# Editing a nanobody against a hydrogenase nickel incorporation protein

The starting design is a 112-residue nanobody that takes up no well-defined position on its target, a bacterial hydrogenase nickel incorporation protein, or possibly one domain of it. All structures here are predicted, and every effect on binding is judged from those models rather than measured.

Target sequence: MHEASLMDSLMFAINQSARAHGAKRVKWVRVRIGAHCHLSAAHLQHHYDEAAAGTVAEGAQLEIIQDDNETSPHADIVVLDSLEIETD

Starting nanobody: EVQLVESGGGLVQAGGSLRLSCVASGIIVEDAILAWYRQPPGNERDWVATISRVLISYADSVKGRFTVSRDNAKNTLYLQMNSLEPEDTATYYCWDYKFDIWGQGTLVTVSS

Residues are numbered sequentially along each chain, not by an antibody scheme. Each mutant is built on the current lead, meaning the best design so far, and compared with it.

## 1. Leu55→Tyr

The binder's Leu55, in CDR2, has no contacts we can trust. Bearing Leu55→Tyr, the binder is predicted to bind less strongly. It still has no settled position, so contacts cannot explain the decline.

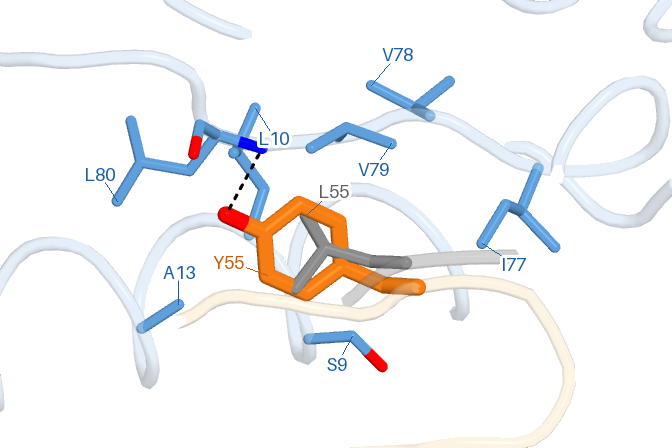
Leu55→Tyr near target Ser9, Leu10, Ala13 and Leu80, with the old side chain gray, the new one orange and target residues blue. Dashes in these pictures mark polar contacts in a single prediction; a bond that most other predictions lack is treated as absent in the text.

## 2. Leu55→Phe

This edit replaces the same unplaced leucine. If Leu55→Phe is introduced, predicted binding improves greatly, and the mutant becomes the current lead. The complex is now well defined, with Phe55 lying against the target's helical Leu6, Ser9, Leu10 and Ala13 and its strand residues Val78 and Leu80. The ring probably fills a greasy groove between helix and strand better than leucine does, while tyrosine would bring a hydroxyl that is costly to bury.

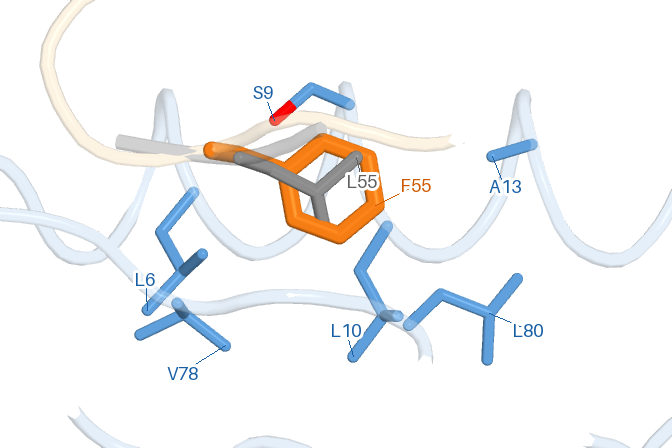
Leu55→Phe among target Leu6, Ser9, Leu10, Ala13, Val78 and Leu80.

## 3. Ile33→Gln

Ile33, in CDR1, rests on the target's Asp8 and Ser9. Here Ile33→Gln is examined, and predicted binding is sharply diminished. The binder no longer docks reliably. A compact, branched side chain may sit on this helix better than a flexible, polar one.

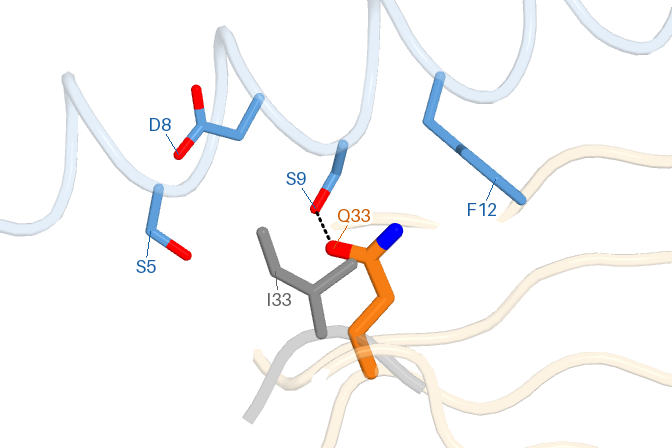
Ile33→Gln beside target Ser5, Asp8, Ser9 and Phe12.

## 4. Ser52→Tyr

Ser52, in CDR2, hydrogen-bonds to the target's Ser9. Once Ser52→Tyr is in place, the binder is expected to bind far more loosely. No dependable arrangement remains, probably because the ring cannot fit where a small hydroxyl meets the helix.

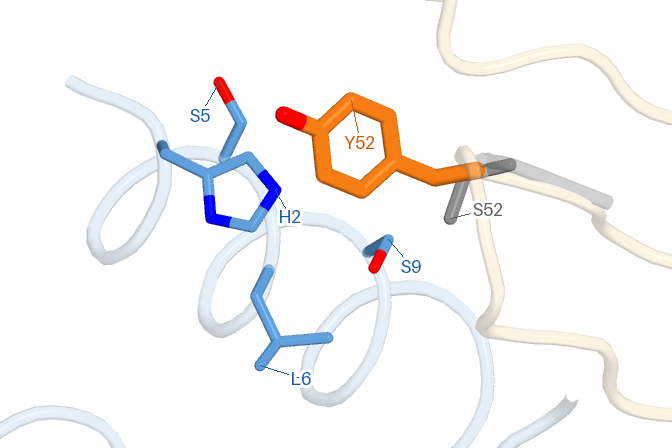
Ser52→Tyr beside target His2, Ser5, Leu6 and Ser9.

## 5. Thr50→Tyr

Thr50, also in CDR2, leans on the target's Phe12. Against the current lead, Thr50→Tyr computes as strongly negative for binding. The complex becomes ill defined. Aromatic rings often pair well, but there may be no room for another here.

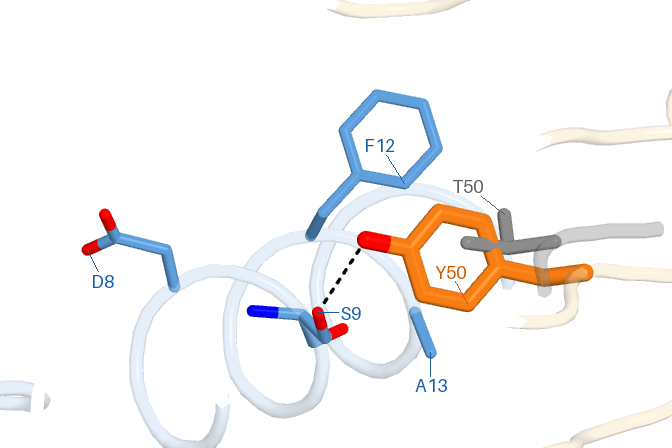
Thr50→Tyr near target Asp8, Ser9, Phe12 and Ala13.

## 6. Arg53→Lys

Arg53, in CDR2, both hydrogen-bonds to the target's His2 and lies against it. Bearing Arg53→Lys, the binder is predicted to hold the target less strongly. Lysine only grazes His2 and Ile77. Since the charge is unchanged, the likely loss is arginine's flat guanidinium group, which can pack and donate hydrogen bonds at once.

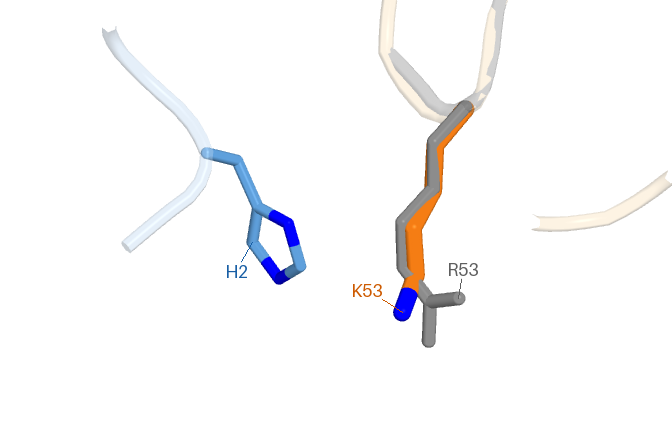
Arg53→Lys beside target His2.

## 7. Ile28→Thr

Ile28, in CDR1, makes no lasting contact with the target. If Ile28→Thr is introduced, binding is expected to improve, and the edit is carried forward. Threonine makes no lasting contact either, so the interface does not explain the gain.

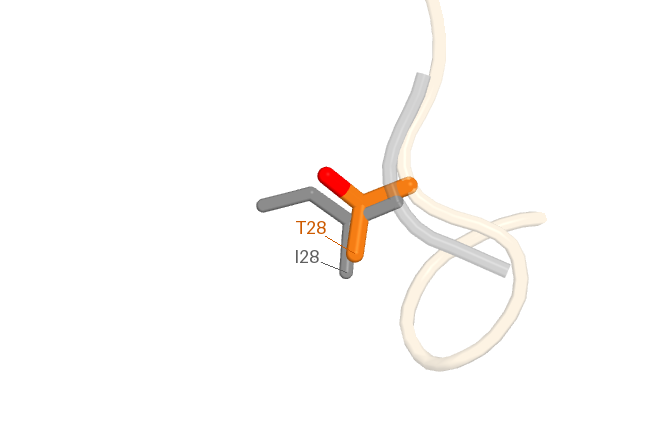
Ile28→Thr, with no target residue close enough to be drawn.

## 8. Ile56→Ser

Ile56, in CDR2, packs against the target's Ile77, while its backbone hydrogen-bonds to those of Val78 and Leu80, as neighbouring β-strands do. With Ile56→Ser under examination, modelled binding is diminished. The backbone bonds survive, but the Ile77 contact goes. Serine is presumably too short and polar to cover that hydrophobic neighbour.

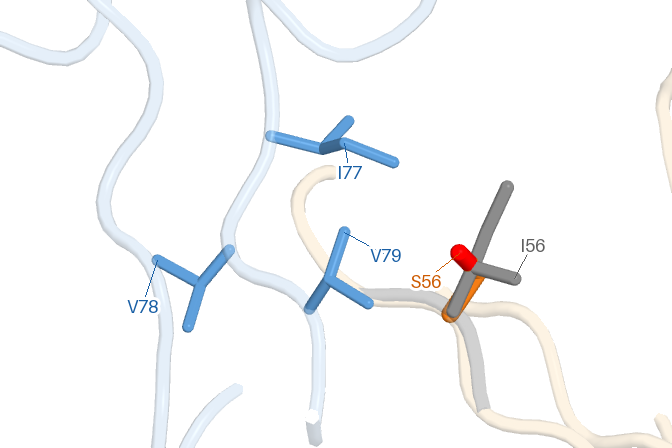
Ile56→Ser beside target Ile77, Val78 and Val79.

## 9. Val54→Leu

Val54, in CDR2, touches the target's Leu6 and makes a backbone hydrogen bond with Val78. Once Val54→Leu is made, the binder is predicted to bind more tightly, and this mutant takes over as the current lead. Leu54 keeps the backbone bond but gives up the Leu6 contact, so the contacts do not account for the improvement.

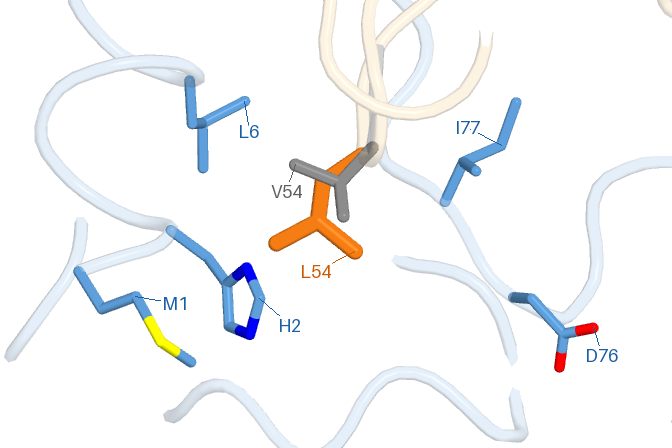
Val54→Leu near target His2, Leu6, Asp76 and Ile77.

## 10. Ile33→Tyr

The binder's Ile33 still sits on the target's Asp8 and Ser9. Compared with the current lead, Ile33→Tyr has a strongly negative computed effect on binding. The nanobody loses its defined placement, perhaps because the ring is too bulky to lie this close to the helix.

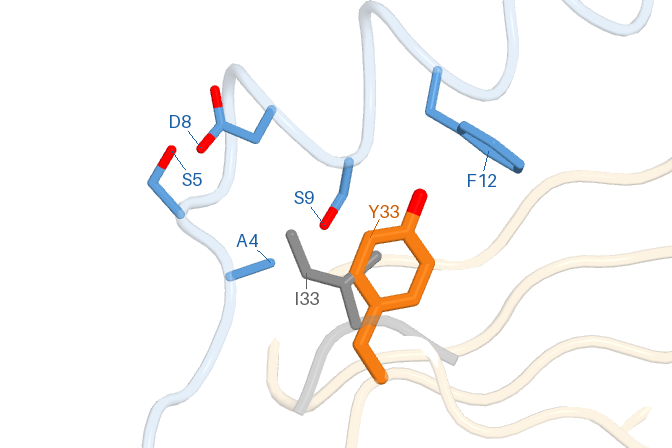
Ile33→Tyr near target Ser5, Asp8, Ser9 and Phe12.

## 11. Ile33→Gln

Glutamine again replaces the isoleucine that touches target Asp8 and Ser9, now in a binder carrying Thr28 and Leu54. Bearing Ile33→Gln, this binder is predicted to bind less strongly. This time the complex holds, and Gln33 touches and hydrogen-bonds to Ser9. However, the Asp8 contact is lost, as is the one between the binder's framework Trp47 and target Ser17. The new bond apparently does not repay the lost packing.

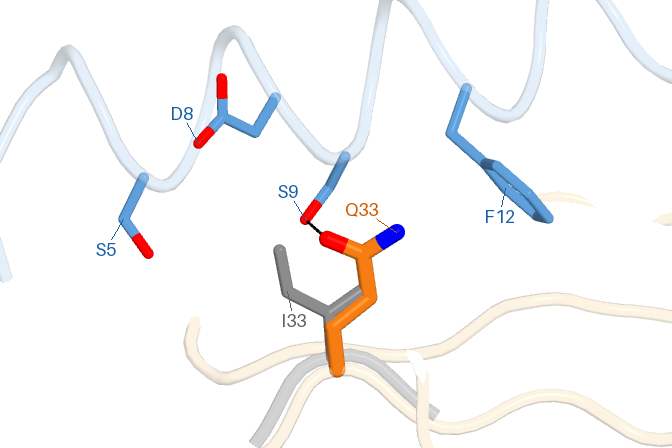
Ile33→Gln beside target Ser5, Asp8, Ser9 and Phe12.

## 12. Ser57→Pro

Ser57, in CDR2, contacts the target's Leu80. If Ser57→Pro is introduced, predicted binding weakens severely. The model no longer settles on a placement. Proline restricts the backbone and lacks an amide hydrogen, so it probably distorts the segment that pairs with the target's strand.

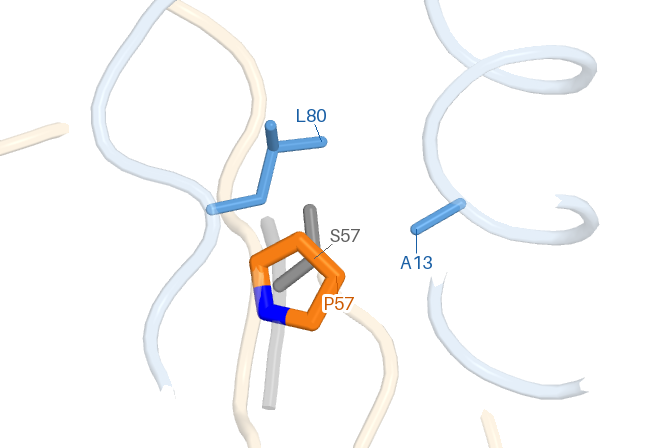
Ser57→Pro near target Ala13 and Leu80.

## 13. Ser52→His

The binder's Ser52 supplies a hydrogen bond to target Ser9. Here the edit is Ser52→His, and expected binding is greatly diminished. Docking becomes uncertain. Histidine can form hydrogen bonds, but its ring, like tyrosine's, seems too large for the space.

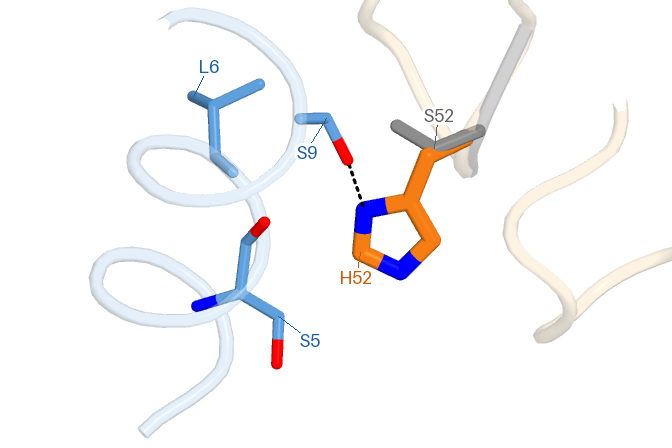
Ser52→His beside target Ser5, Leu6 and Ser9.

## 14. Ser52→Arg

The same serine, bonded to target Ser9, is exchanged for a long, charged residue. Once Ser52→Arg is in place, the binder is modelled as binding much more loosely, again without a reliable placement. Tyrosine, histidine and arginine differ widely in chemistry, so size is the likely common problem.

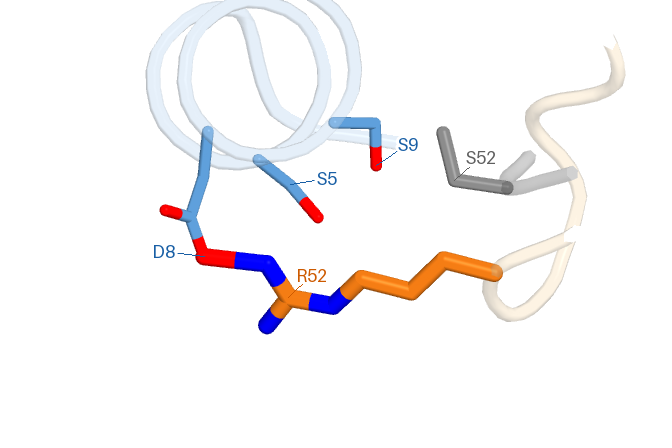
Ser52→Arg near target Ser5, Asp8 and Ser9.

## 15. Ala35→Leu

Ala35, in CDR1, only brushes the target's Phe12. Set against the current lead, Ala35→Leu computes as heavily negative for binding. Leu35 does pack against Phe12, but the binder's Thr50 loses its own contact with that ring. The larger side chain may be crowding a site that already fits.

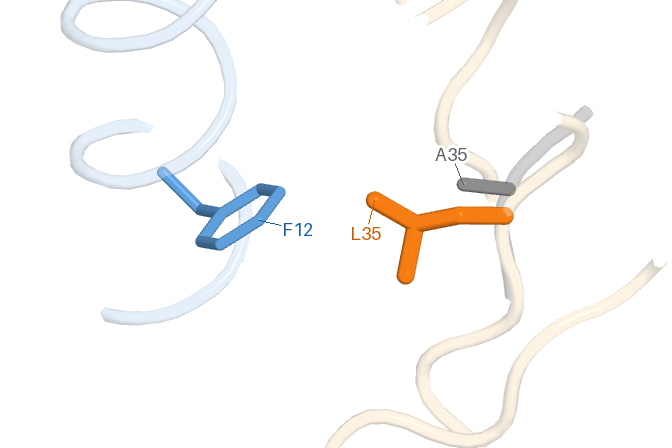
Ala35→Leu beside target Phe12.

## 16. Ile56→Met

The binder's Ile56 covers target Ile77 and pairs through its backbone with Val78 and Leu80. Bearing Ile56→Met, the binder has about the same predicted strength, and isoleucine stays. Methionine keeps both the packing and the backbone bonds, suggesting that another nonpolar chain of similar size can do the job.

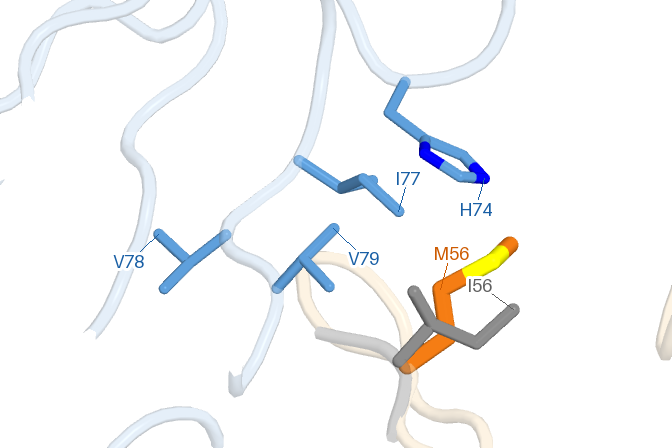
Ile56→Met near target His74, Ile77, Val78 and Val79.

## 17. Ile56→Tyr

An aromatic ring now replaces that isoleucine, which packs on target Ile77 and bonds to the Val78 and Leu80 backbone. If Ile56→Tyr is introduced, binding is expected to weaken greatly. Tyr56 retains all those contacts, so they do not explain the drop. A broad, rigid ring may fit less comfortably than isoleucine or methionine.

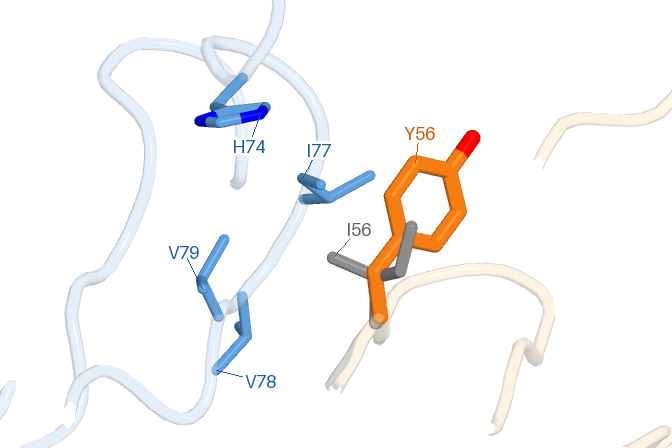
Ile56→Tyr near target His74, Ile77, Val78 and Val79.

## 18. Ser57→Ala

The binder's Ser57 lies against target Leu80. When Ser57→Ala is examined, predicted binding is enhanced, and the mutant becomes the current lead. Ala57 keeps the Leu80 contact, and neighbouring Ile56 now also reaches the target's His74. A methyl group probably suits leucine better than a hydroxyl does, without imposing proline's backbone constraints.

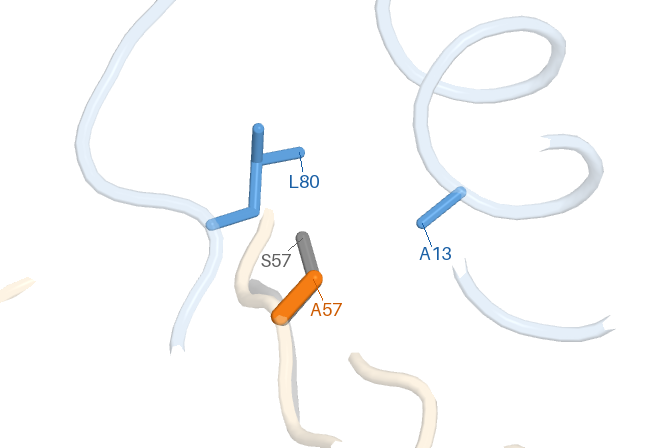
Ser57→Ala near target Ala13 and Leu80.

## 19. Leu54→Ile

The binder's Leu54 makes a backbone hydrogen bond with target Val78. Once Leu54→Ile is made, the binder is predicted to bind much as before, so leucine is retained. Ile54 keeps that bond and touches Leu6, while the binder's Ile56 loses contact with target His74 and Val79. The gain and losses may roughly cancel.

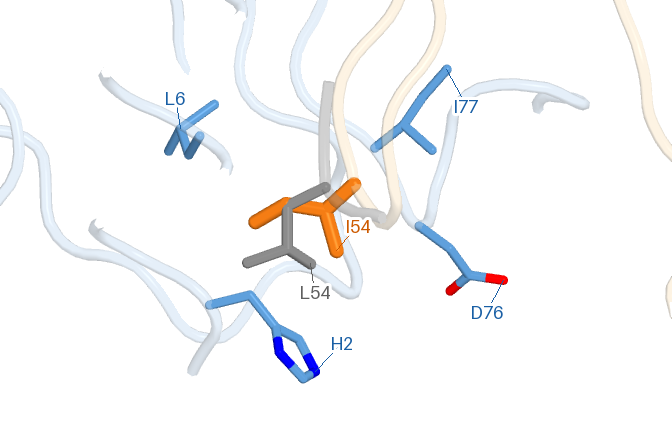
Leu54→Ile near target His2, Leu6, Asp76 and Ile77.

## The best design

The best design carries Ile28→Thr, Val54→Leu, Leu55→Phe and Ser57→Ala. It forms a well-defined modelled complex and is predicted to bind far better than the starting nanobody.

Final nanobody: EVQLVESGGGLVQAGGSLRLSCVASGITVEDAILAWYRQPPGNERDWVATISRLFIAYADSVKGRFTVSRDNAKNTLYLQMNSLEPEDTATYYCWDYKFDIWGQGTLVTVSS

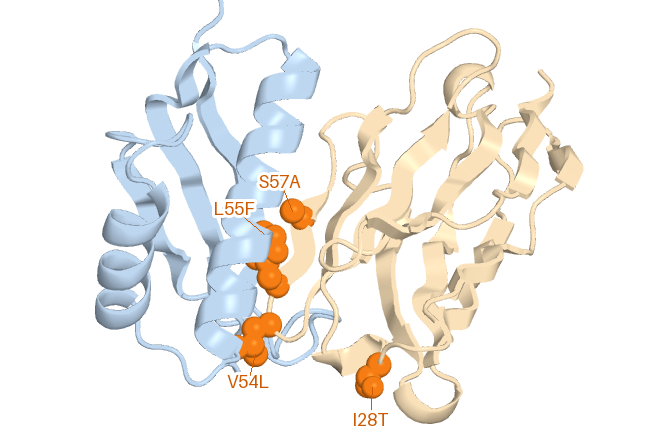
The whole final complex, with the target pale blue, the binder pale orange and the side chains that differ from the start as orange spheres.

## What this target wants

The predictions favor a binder whose CDR2 runs along the target's strand, with the backbone of positions 54 and 56 bonding to Val78 and that of 56 also to Leu80. Phenylalanine at 55, set between strand and helix, gives the largest computed gain. Around it, the models prefer leucine or isoleucine at 54, isoleucine or methionine at 56, and alanine at 57.

Facing the target's helix, they favor arginine at 53 for His2, serine at 52 for Ser9, and isoleucine at 33 over Asp8 and Ser9. Target Phe12 is best met by the small Thr50 and Ala35, with CDR3's Trp95 and Tyr97 also packing against it. Away from the interface, threonine is preferred to isoleucine at 28, for no evident reason.

Other modelled contacts go untested by edits. The binder's Trp47 lies on target Ala13, Gln16 and Ser17, and hydrogen bonds join its Tyr37 to target Gln16, Tyr58 to His74, Asp60 to His21, and Lys63 to the Asp81 backbone.

The predictions argue against added bulk at 33, 35, 50 and 52, glutamine at 33, lysine at 53, tyrosine at 55 or 56, serine at 56, and proline at 57. A new contact alone does not ensure better predicted binding, especially when it comes at the expense of existing ones.